Reading a nanobody interface on a DUF465 protein

The starting design is a 122-residue nanobody that lies across a mostly helical face of a DUF465 domain-containing protein from Alcanivoracaceae, using all three CDR loops and part of its framework. Nothing here is measured in an assay: the structures and all effects on binding are computed predictions.

Target sequence: MLGEIHSIHHEFPEHHARIDDLARSDPGFRSQIQEHDKLDKRIRGLELRESPIGDEEMEALKRHRLQLKDQILKRLLNGA

Starting nanobody: QVQLQESGGGLVQPGGSLRLSCAASGFTVSDYIMSWVRQAPGEGREWVSDIFDNTGTAYYADSVKGRFTIARDNVKNTLYLLMDSLKSDDTAVYYCARFDADDGSDYGTLYWGQGTQVTVSS

This is the structural model for those sequences.
């Protein structure tokens, strides 16, 4: 669905407490969350305003968002 | 206090080049997604380019890709738009903008500079 929110808390409802705990204790992890969520918001703004971004560029943005999501998930599954 | 000051616009012939500058104060440009947006007379604002805060990765509107380059100088805290192969359709006021993700909305907003005029005269 276009315009749907993909923030990390929205993507991983089963991990809310762990996300919050890691973000409090690990500035690097908090930065990864912030970077992902900022990118998500920018993608949504470009889509909803129908900006003249091409399909190739939008796909590249969404691929970057997925890479950040994967990095965050790996941290959530690997403990600490 | 947040300020954005664009400069470098002017009158240029088709095929020419210009470099626009945007001096920022009150914040660090590398901490934000920064944008160029343009507005031709009687038209709405058109997104031109973004540069992303952490990676420095740039994205462009299809109409300018291959001709324009967004860049930043973190020492001078300045954003640039390098414009080559200019066309009459590029005539517009060009605005530097900072993306504010923390504005309470689901899609963010842009803080705009004052703009600089680029005129490509055929």
């Amino acid at each position: 669905m276009l315009g749907e929110i993909h923030s990390i808390h929205h993507e991983f409802p089963e991990h809310h407490a762990r996300i919050d705990d890691l973000a409090r204790s690990d500035p690097g992890f908090r930065s990864q969350i912030q970077e992902h969520d900022k990118l998500d918001k920018r993608i949504r703004g470009l889509e909803l305003r129908e900006s003249p971004i091409g399909d190739e560029e939008m796909e590249a943005l969404k691929r970057h968002r997925l890479q950040l999501k994967d990095q965050i998930l790996k941290r959530l599954l690997n403990g600490a | 206090q947040v300020q954005l000051q664009e400069s470098g616009g002017g009158l240029v012939q088709p095929g020419g080049s210009l470099r626009l500058s945007c001096a920022a104060s009150g914040f660090t440009v590398s901490d934000y997604i920064m944008s160029w947006v343009r507005q031709a007379p009687g038209e709405g604002r058109e997104w031109v380019s973004d540069i992303f805060d952490n990676t420095g990765t740039a994205y462009y509107a299809d109409s300018v890709k291959g001709r324009f380059t967004i860049a930043r100088d973190n020492v001078k805290n300045t954003l640039y738009l390098l414009m080559d192969s200019l066309k009459s359709d590029d005539t517009a006021v060009y605005y530097c903008a900072r993306f504010d993700a923390d504005d309470g909305s689901d899609y963010g907003t842009l803080y705009w500079g004052q703009g600089t005029q680029v005129t490509v005269s055929s």

Numbering is sequential along each chain and follows no antibody scheme. Target R42 forms a salt bridge with binder D50 and a hydrogen bond with binder S35, while the binder's I33 and F99 rest against it. CDR2 reaches target E35, K38, L39 and L61, CDR3 makes backbone hydrogen bonds to target K41 and R44, and framework W47 covers target L46, P52 and I53. Every substitution is in the binder, and each step begins from the best design so far.

What does T55H/Y59I/F99E do to target engagement? In CDR2, T55 grazes target E35 and Y59 lies against target E57 and L61; in CDR3, F99 meets target K38, K41 and R42. Engagement is predicted to be far weaker, with no reliable pose. Glutamate may seem suited to basic neighbors, but it probably covers their long carbon stems less well than a ring does.

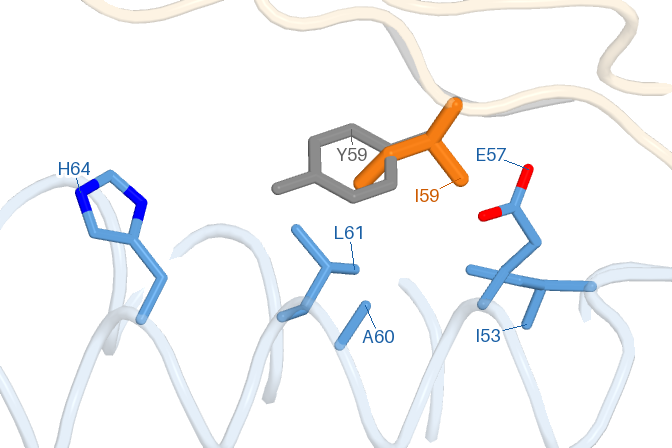
Y59I is overlaid on the earlier pose, with the old side chain gray, the new one orange, and target residues including E57 and L61 blue. Only one of the repeated predictions is pictured each time, with dashes for its possible hydrogen bonds; the discussion ignores those that don't recur across predictions.

Is I33E/Y59N/F99D a better binder? It changes Y59 and F99 again, along with CDR1's I33, which leans on target K38 and R42. No, it is predicted to be much poorer, and its placement is uncertain. Three packing side chains become polar at once, so lost nonpolar contact is a plausible cause.

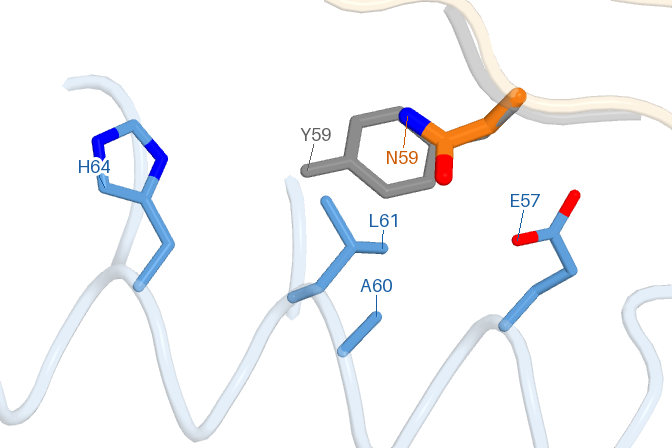
Y59N is laid onto the earlier pose near target E57 and L61.

Would a colleague be justified in expecting T55F/F99E/S105K to bind differently? Besides T55 and F99, it alters CDR3's S105, which has a backbone hydrogen bond to target K41. Yes, modelled binding is far poorer, and no clear pose emerges. Removal of the F99 ring is common to these three steps, though it never occurs alone.

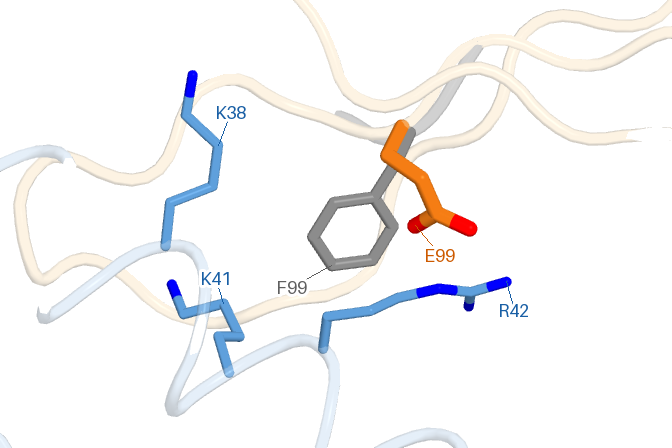
F99E is superimposed on the earlier pose beside target K38, K41 and R42.

Does S105G/Y107F help or compromise binding? S105 bonds to target K41, while nearby Y107 only brushes target K41, R44 and G45. Predicted binding is severely compromised, leaving no dependable placement. Glycine may loosen CDR3, but the old contacts do not explain so large a loss.

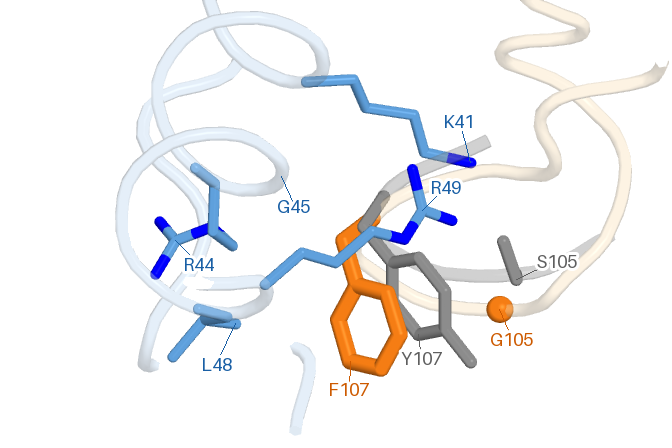
Y107F and S105G are shown with target K41, R44 and G45.

How would you describe the outcome of D53P/N54K/G104S? In CDR2, D53 forms a salt bridge with target K38 and N54 hydrogen-bonds to target E35; CDR3's G104 has no steady partner. Computed binding is greatly impaired, and the pose is unresolved. Proline cannot keep the salt bridge and may also distort the loop.

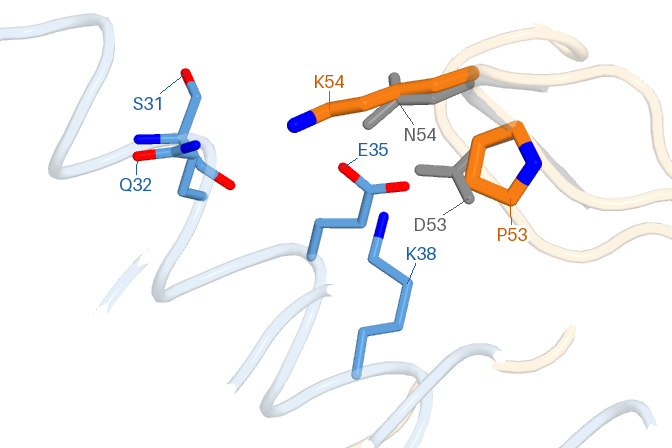
N54K and D53P are placed on the earlier pose near target E35 and K38.

Does F52V/Y59R/D106A weaken or strengthen the grip? CDR2's F52 covers target L39 and L61, Y59 shares that L61 contact, and CDR3's D106 has a backbone hydrogen bond to target R44. The predicted grip weakens, with no trustworthy pose. A short valine and a charged arginine probably cover the leucines less well than two rings.

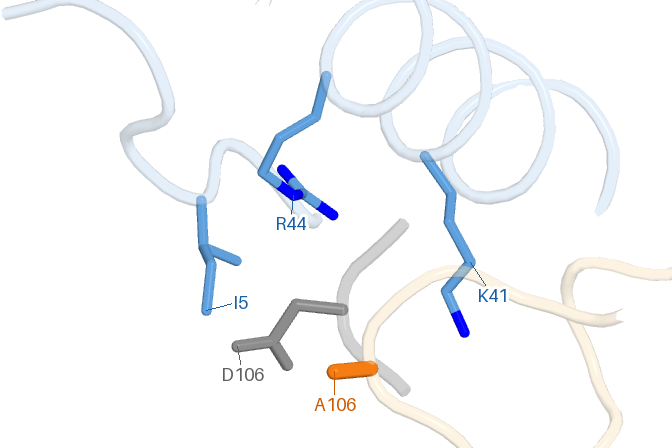
D106A is overlaid on the earlier pose with target I5, K41 and R44.

What follows for engagement from V29I/F99W? V29 in CDR1 has no regular target contact, and F99 sits against target K38, K41 and R42. Much weaker engagement is expected, and the binder has no settled position. Since the CDR1 change is conservative, the bulk of tryptophan is the likelier cause.

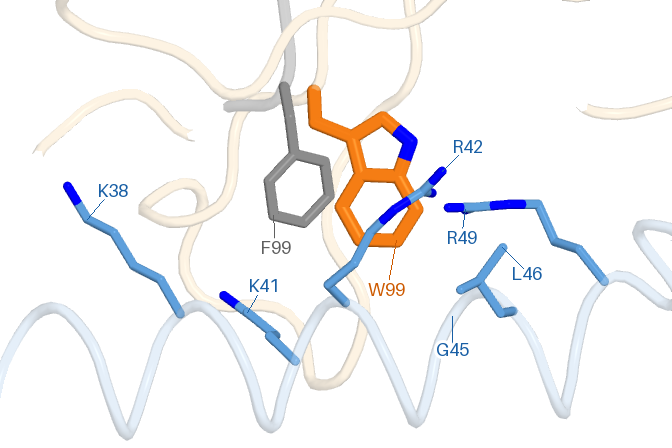
F99W appears among target K38, K41 and R42.

Does D53K/N54R/A101D make a better binder? D53 pairs with target K38, N54 with target E35, and CDR3's A101 has a backbone bond to target K41. No, it is predicted to be far poorer, without a reliable pose. Lysine at binder position 53 would turn attraction to target K38 into repulsion, which may outweigh any new charge pairs.

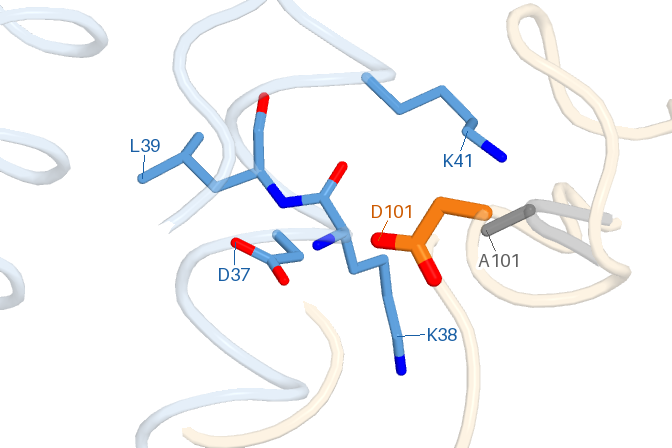
A101D is laid onto the earlier pose beside target D37, K38 and K41.

Suppose a colleague asks which way D50Y/T55Y moves binding: what would you say? CDR2's D50 holds target R42 in a salt bridge, and T55 skims target E35. Modelled binding is poorer, and the new contacts are uncertain. Tyrosine at position 50 removes the arginine's charge partner and may crowd it too.

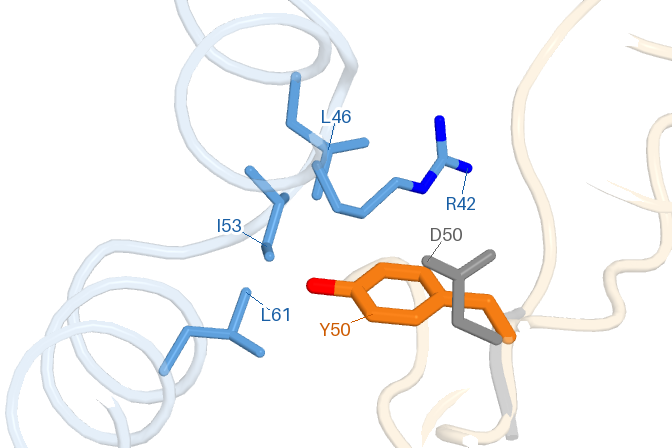
D50Y is superimposed on the earlier pose near target R42, L46, I53 and L61.

Is binding helped or compromised by F52H/N54S? F52 lies on target L39 and L61, and N54 touches and hydrogen-bonds to target E35. It is heavily compromised in the prediction, which yields no firm placement. Histidine is probably too polar for the leucines, although serine's share cannot be separated.

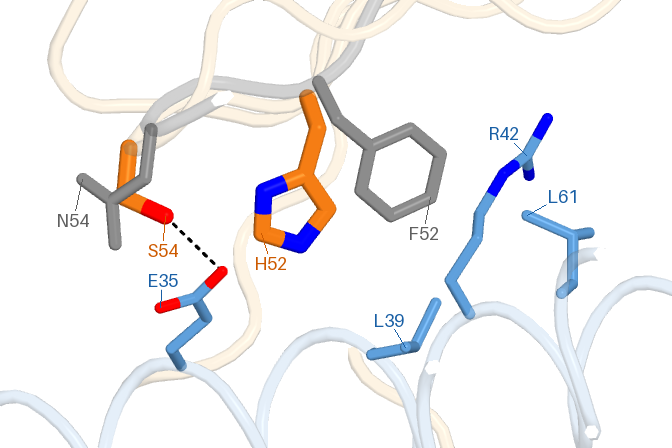
F52H and N54S are drawn with target E35, L39 and L61.

What outcome would you assign to N54D/F99W/Y107D? N54 bonds to target E35, F99 rests on the target's basic cluster, and Y107 lightly meets target K41, R44 and G45. Predicted binding is sharply impaired, with the pose in doubt. Aspartate at 54 could repel target E35, and tryptophan may again fit badly.

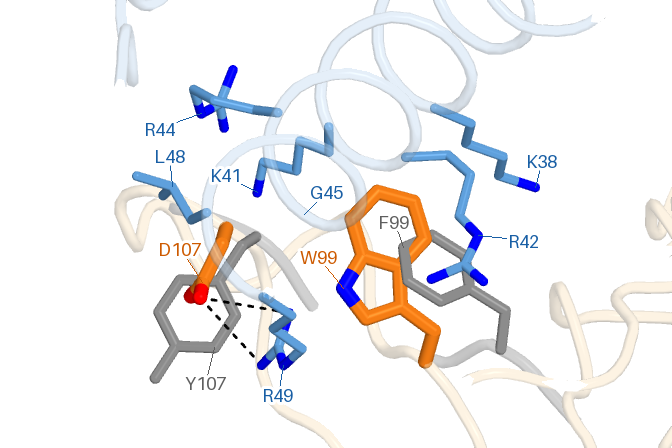
F99W and Y107D are shown near target K38, K41, R42 and R44.

Does V29F/F99W/Y107D tighten or loosen the grip? The same CDR3 contacts around target K41 are in play, now with V29, which has no steady partner. The computed grip is far looser, and no pose is convincing. Keeping N54 does not rescue the CDR3 pair, which adds to the suspicion around F99W.

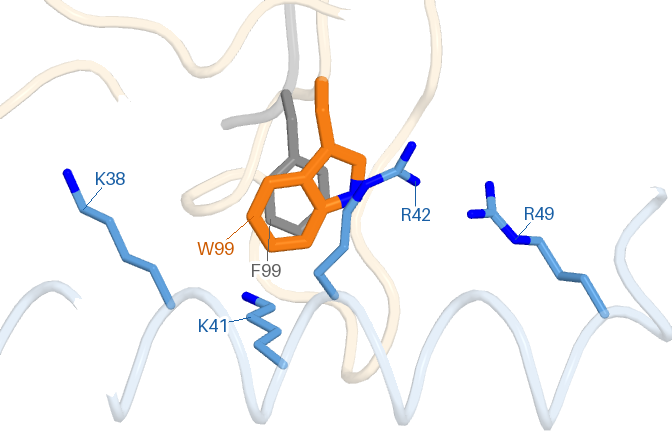
F99W is seen beside target K38, K41, R42 and R49.

What happens to engagement with Y107I/G108N? Both CDR3 residues graze target K41, and Y107 also skirts target R44 and G45. Engagement is predicted to fall steeply, with no secure placement. Such light contacts explain little; the loop's shape may depend on these residues.

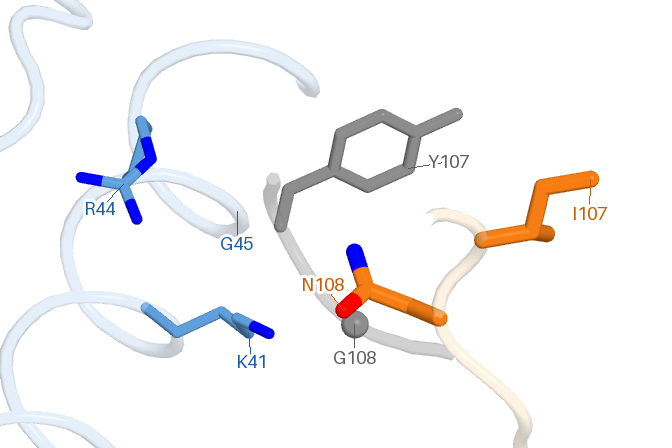
Y107I and G108N are placed on the earlier pose by target K41, R44 and G45.

Is F52M/N54F/S105T better than the best design so far? F52 covers target L39 and L61, N54 bonds to target E35, and S105 has its backbone bond to target K41. Yes, it is predicted to bind better, and all three substitutions carry forward. M52 contacts target E35, L39 and H64. F54 lies against target S31 and E35, with a backbone hydrogen bond to the latter, and T105 keeps the bond to target K41. Binder D53 now presses against target K38 and E35, despite sharing E35's charge. Flexible methionine and the new ring plausibly fit CDR2 more closely to the helix, but no single substitution can take the credit.

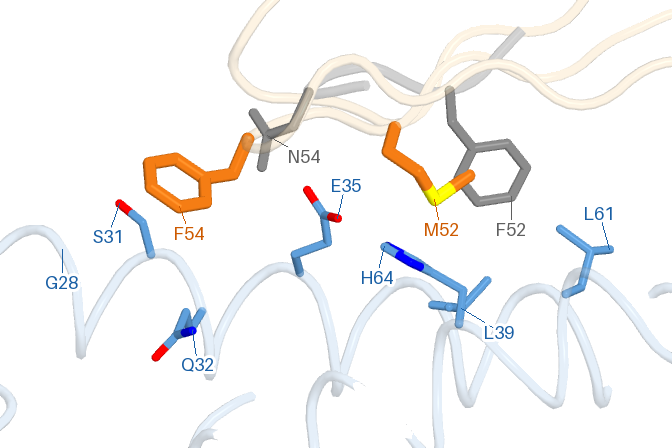
F52M and N54F are shown with target S31, E35, L39 and H64.

If a colleague proposes M52G/D53E, should you expect stronger or poorer binding? M52 touches target E35, L39 and H64, while D53 sits against target E35 and salt-bridges target K38. Modelled binding is far poorer, and the pose becomes unclear. Glycine removes the packing side chain, and the longer glutamate may misplace an otherwise conserved charge.

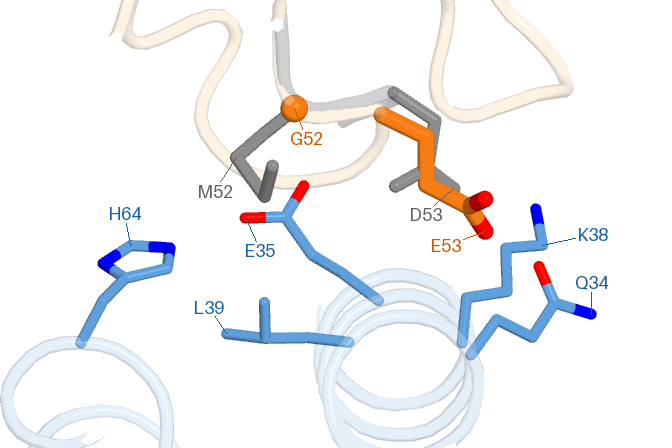
D53E and M52G are overlaid on the earlier pose near target E35, K38, L39 and H64.

Does Y59F/G104D help or compromise binding? Y59 now rests on target A60, L61 and H64 and hydrogen-bonds to that histidine; G104 has no steady contact. It strengthens predicted binding, and both substitutions are kept. F59 retains the packing without the hydrogen bond, suggesting that the ring matters more than the hydroxyl. D104 finds no lasting partner, but binder D103 gains a salt bridge to target K41, and binder T57 and D62 meet target H64 and E57, respectively. The binder's E46, K65 and Y107 lose their respective contacts with target P52, E57 and R44. The gain may come from this resettling, which either substitution could cause.

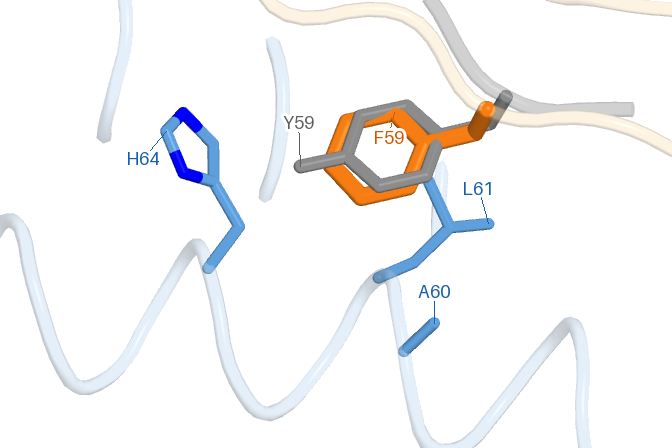
Y59F is drawn beside target A60, L61 and H64.

How would you characterize binding after D53R/D103H? D53 forms a salt bridge with target K38 while lying near target E35, and D103 forms one with target K41. Computed binding is greatly impaired. The nanobody takes a different pose, in which R53 has a backbone bond to target E56 and a salt bridge to target E59, and H103 has no steady contact. Losing both lysine partners probably undermines the earlier arrangement.

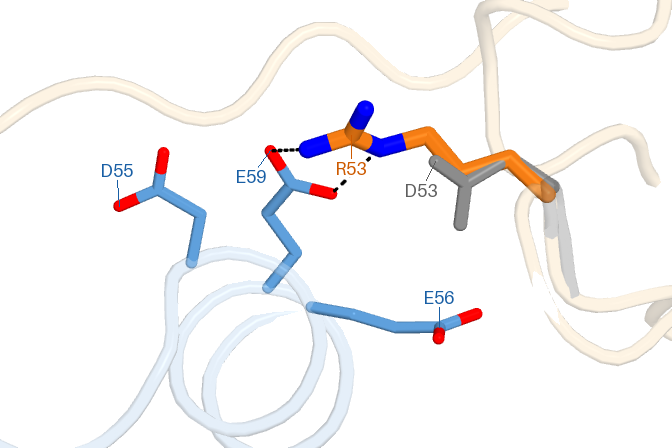
D53R is shown near target D55, E56 and E59, with the old binder laid onto the new pose.

Does F99W/Y107D weaken or strengthen the grip in this setting? F99 now lies on target K41 and R42, and Y107 on target L48. The predicted grip weakens greatly. W99 contacts target K38, K41 and R42, and D107 forms a salt bridge with target R49. However, binder I33 loses target L39, binder A101 loses target K38, and binder D103 loses its bridge to target K41. The larger ring may displace its neighbors, which would fit the poor showing of every variant containing F99W.

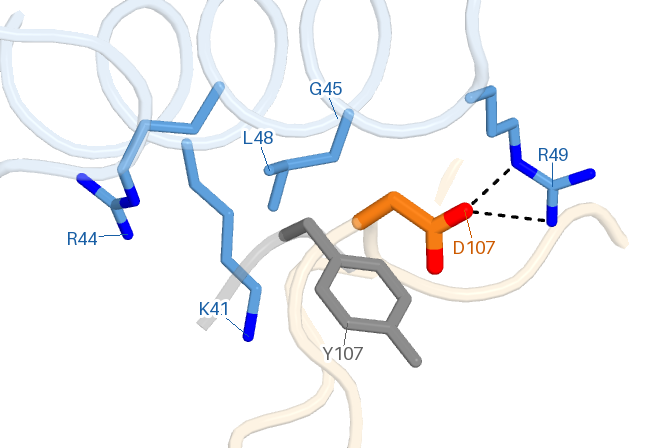
Y107D appears with target R44, L48 and R49.

The best design overall carries F52M/N54F/Y59F/G104D/S105T. It is predicted to bind far better than the start, with moderate confidence in the modelled interface.

Final nanobody: QVQLQESGGGLVQPGGSLRLSCAASGFTVSDYIMSWVRQAPGEGREWVSDIMDFTGTAFYADSVKGRFTIARDNVKNTLYLLMDSLKSDDTAVYYCARFDADDDTDYGTLYWGQGTQVTVSS

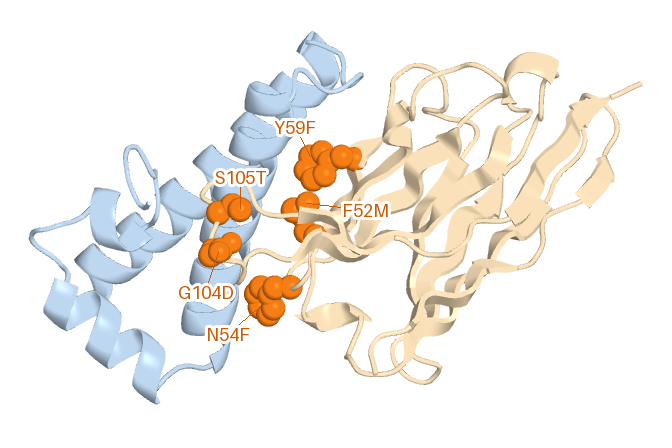
The final complex shows the target in pale blue and the binder in pale orange, with side chains that differ from the start as orange spheres.

The predictions favor a binder that meets this target's basic residues with both charge and packing. That means aspartates at binder positions 50, 53 and 103 facing target R42, K38 and K41, with I33 and F99 against the carbon stems and S35 bonding to target R42. They favor nonpolar cover nearby: methionine at 52 by target L39 and H64, phenylalanine at 54 along target S31, Q32 and E35, phenylalanine at 59 over target A60, L61 and H64, and framework W47 on target I53. In CDR3, they favor keeping the backbone bonds to target K41 and R44, with Y107 on target L48.

Because the substitutions come in groups, the cautions are inferences. The predictions argue against acids or tryptophan at binder position 99, small or polar residues at 52, loss of the ring at 59, and replacement of D50, D53 or Y107.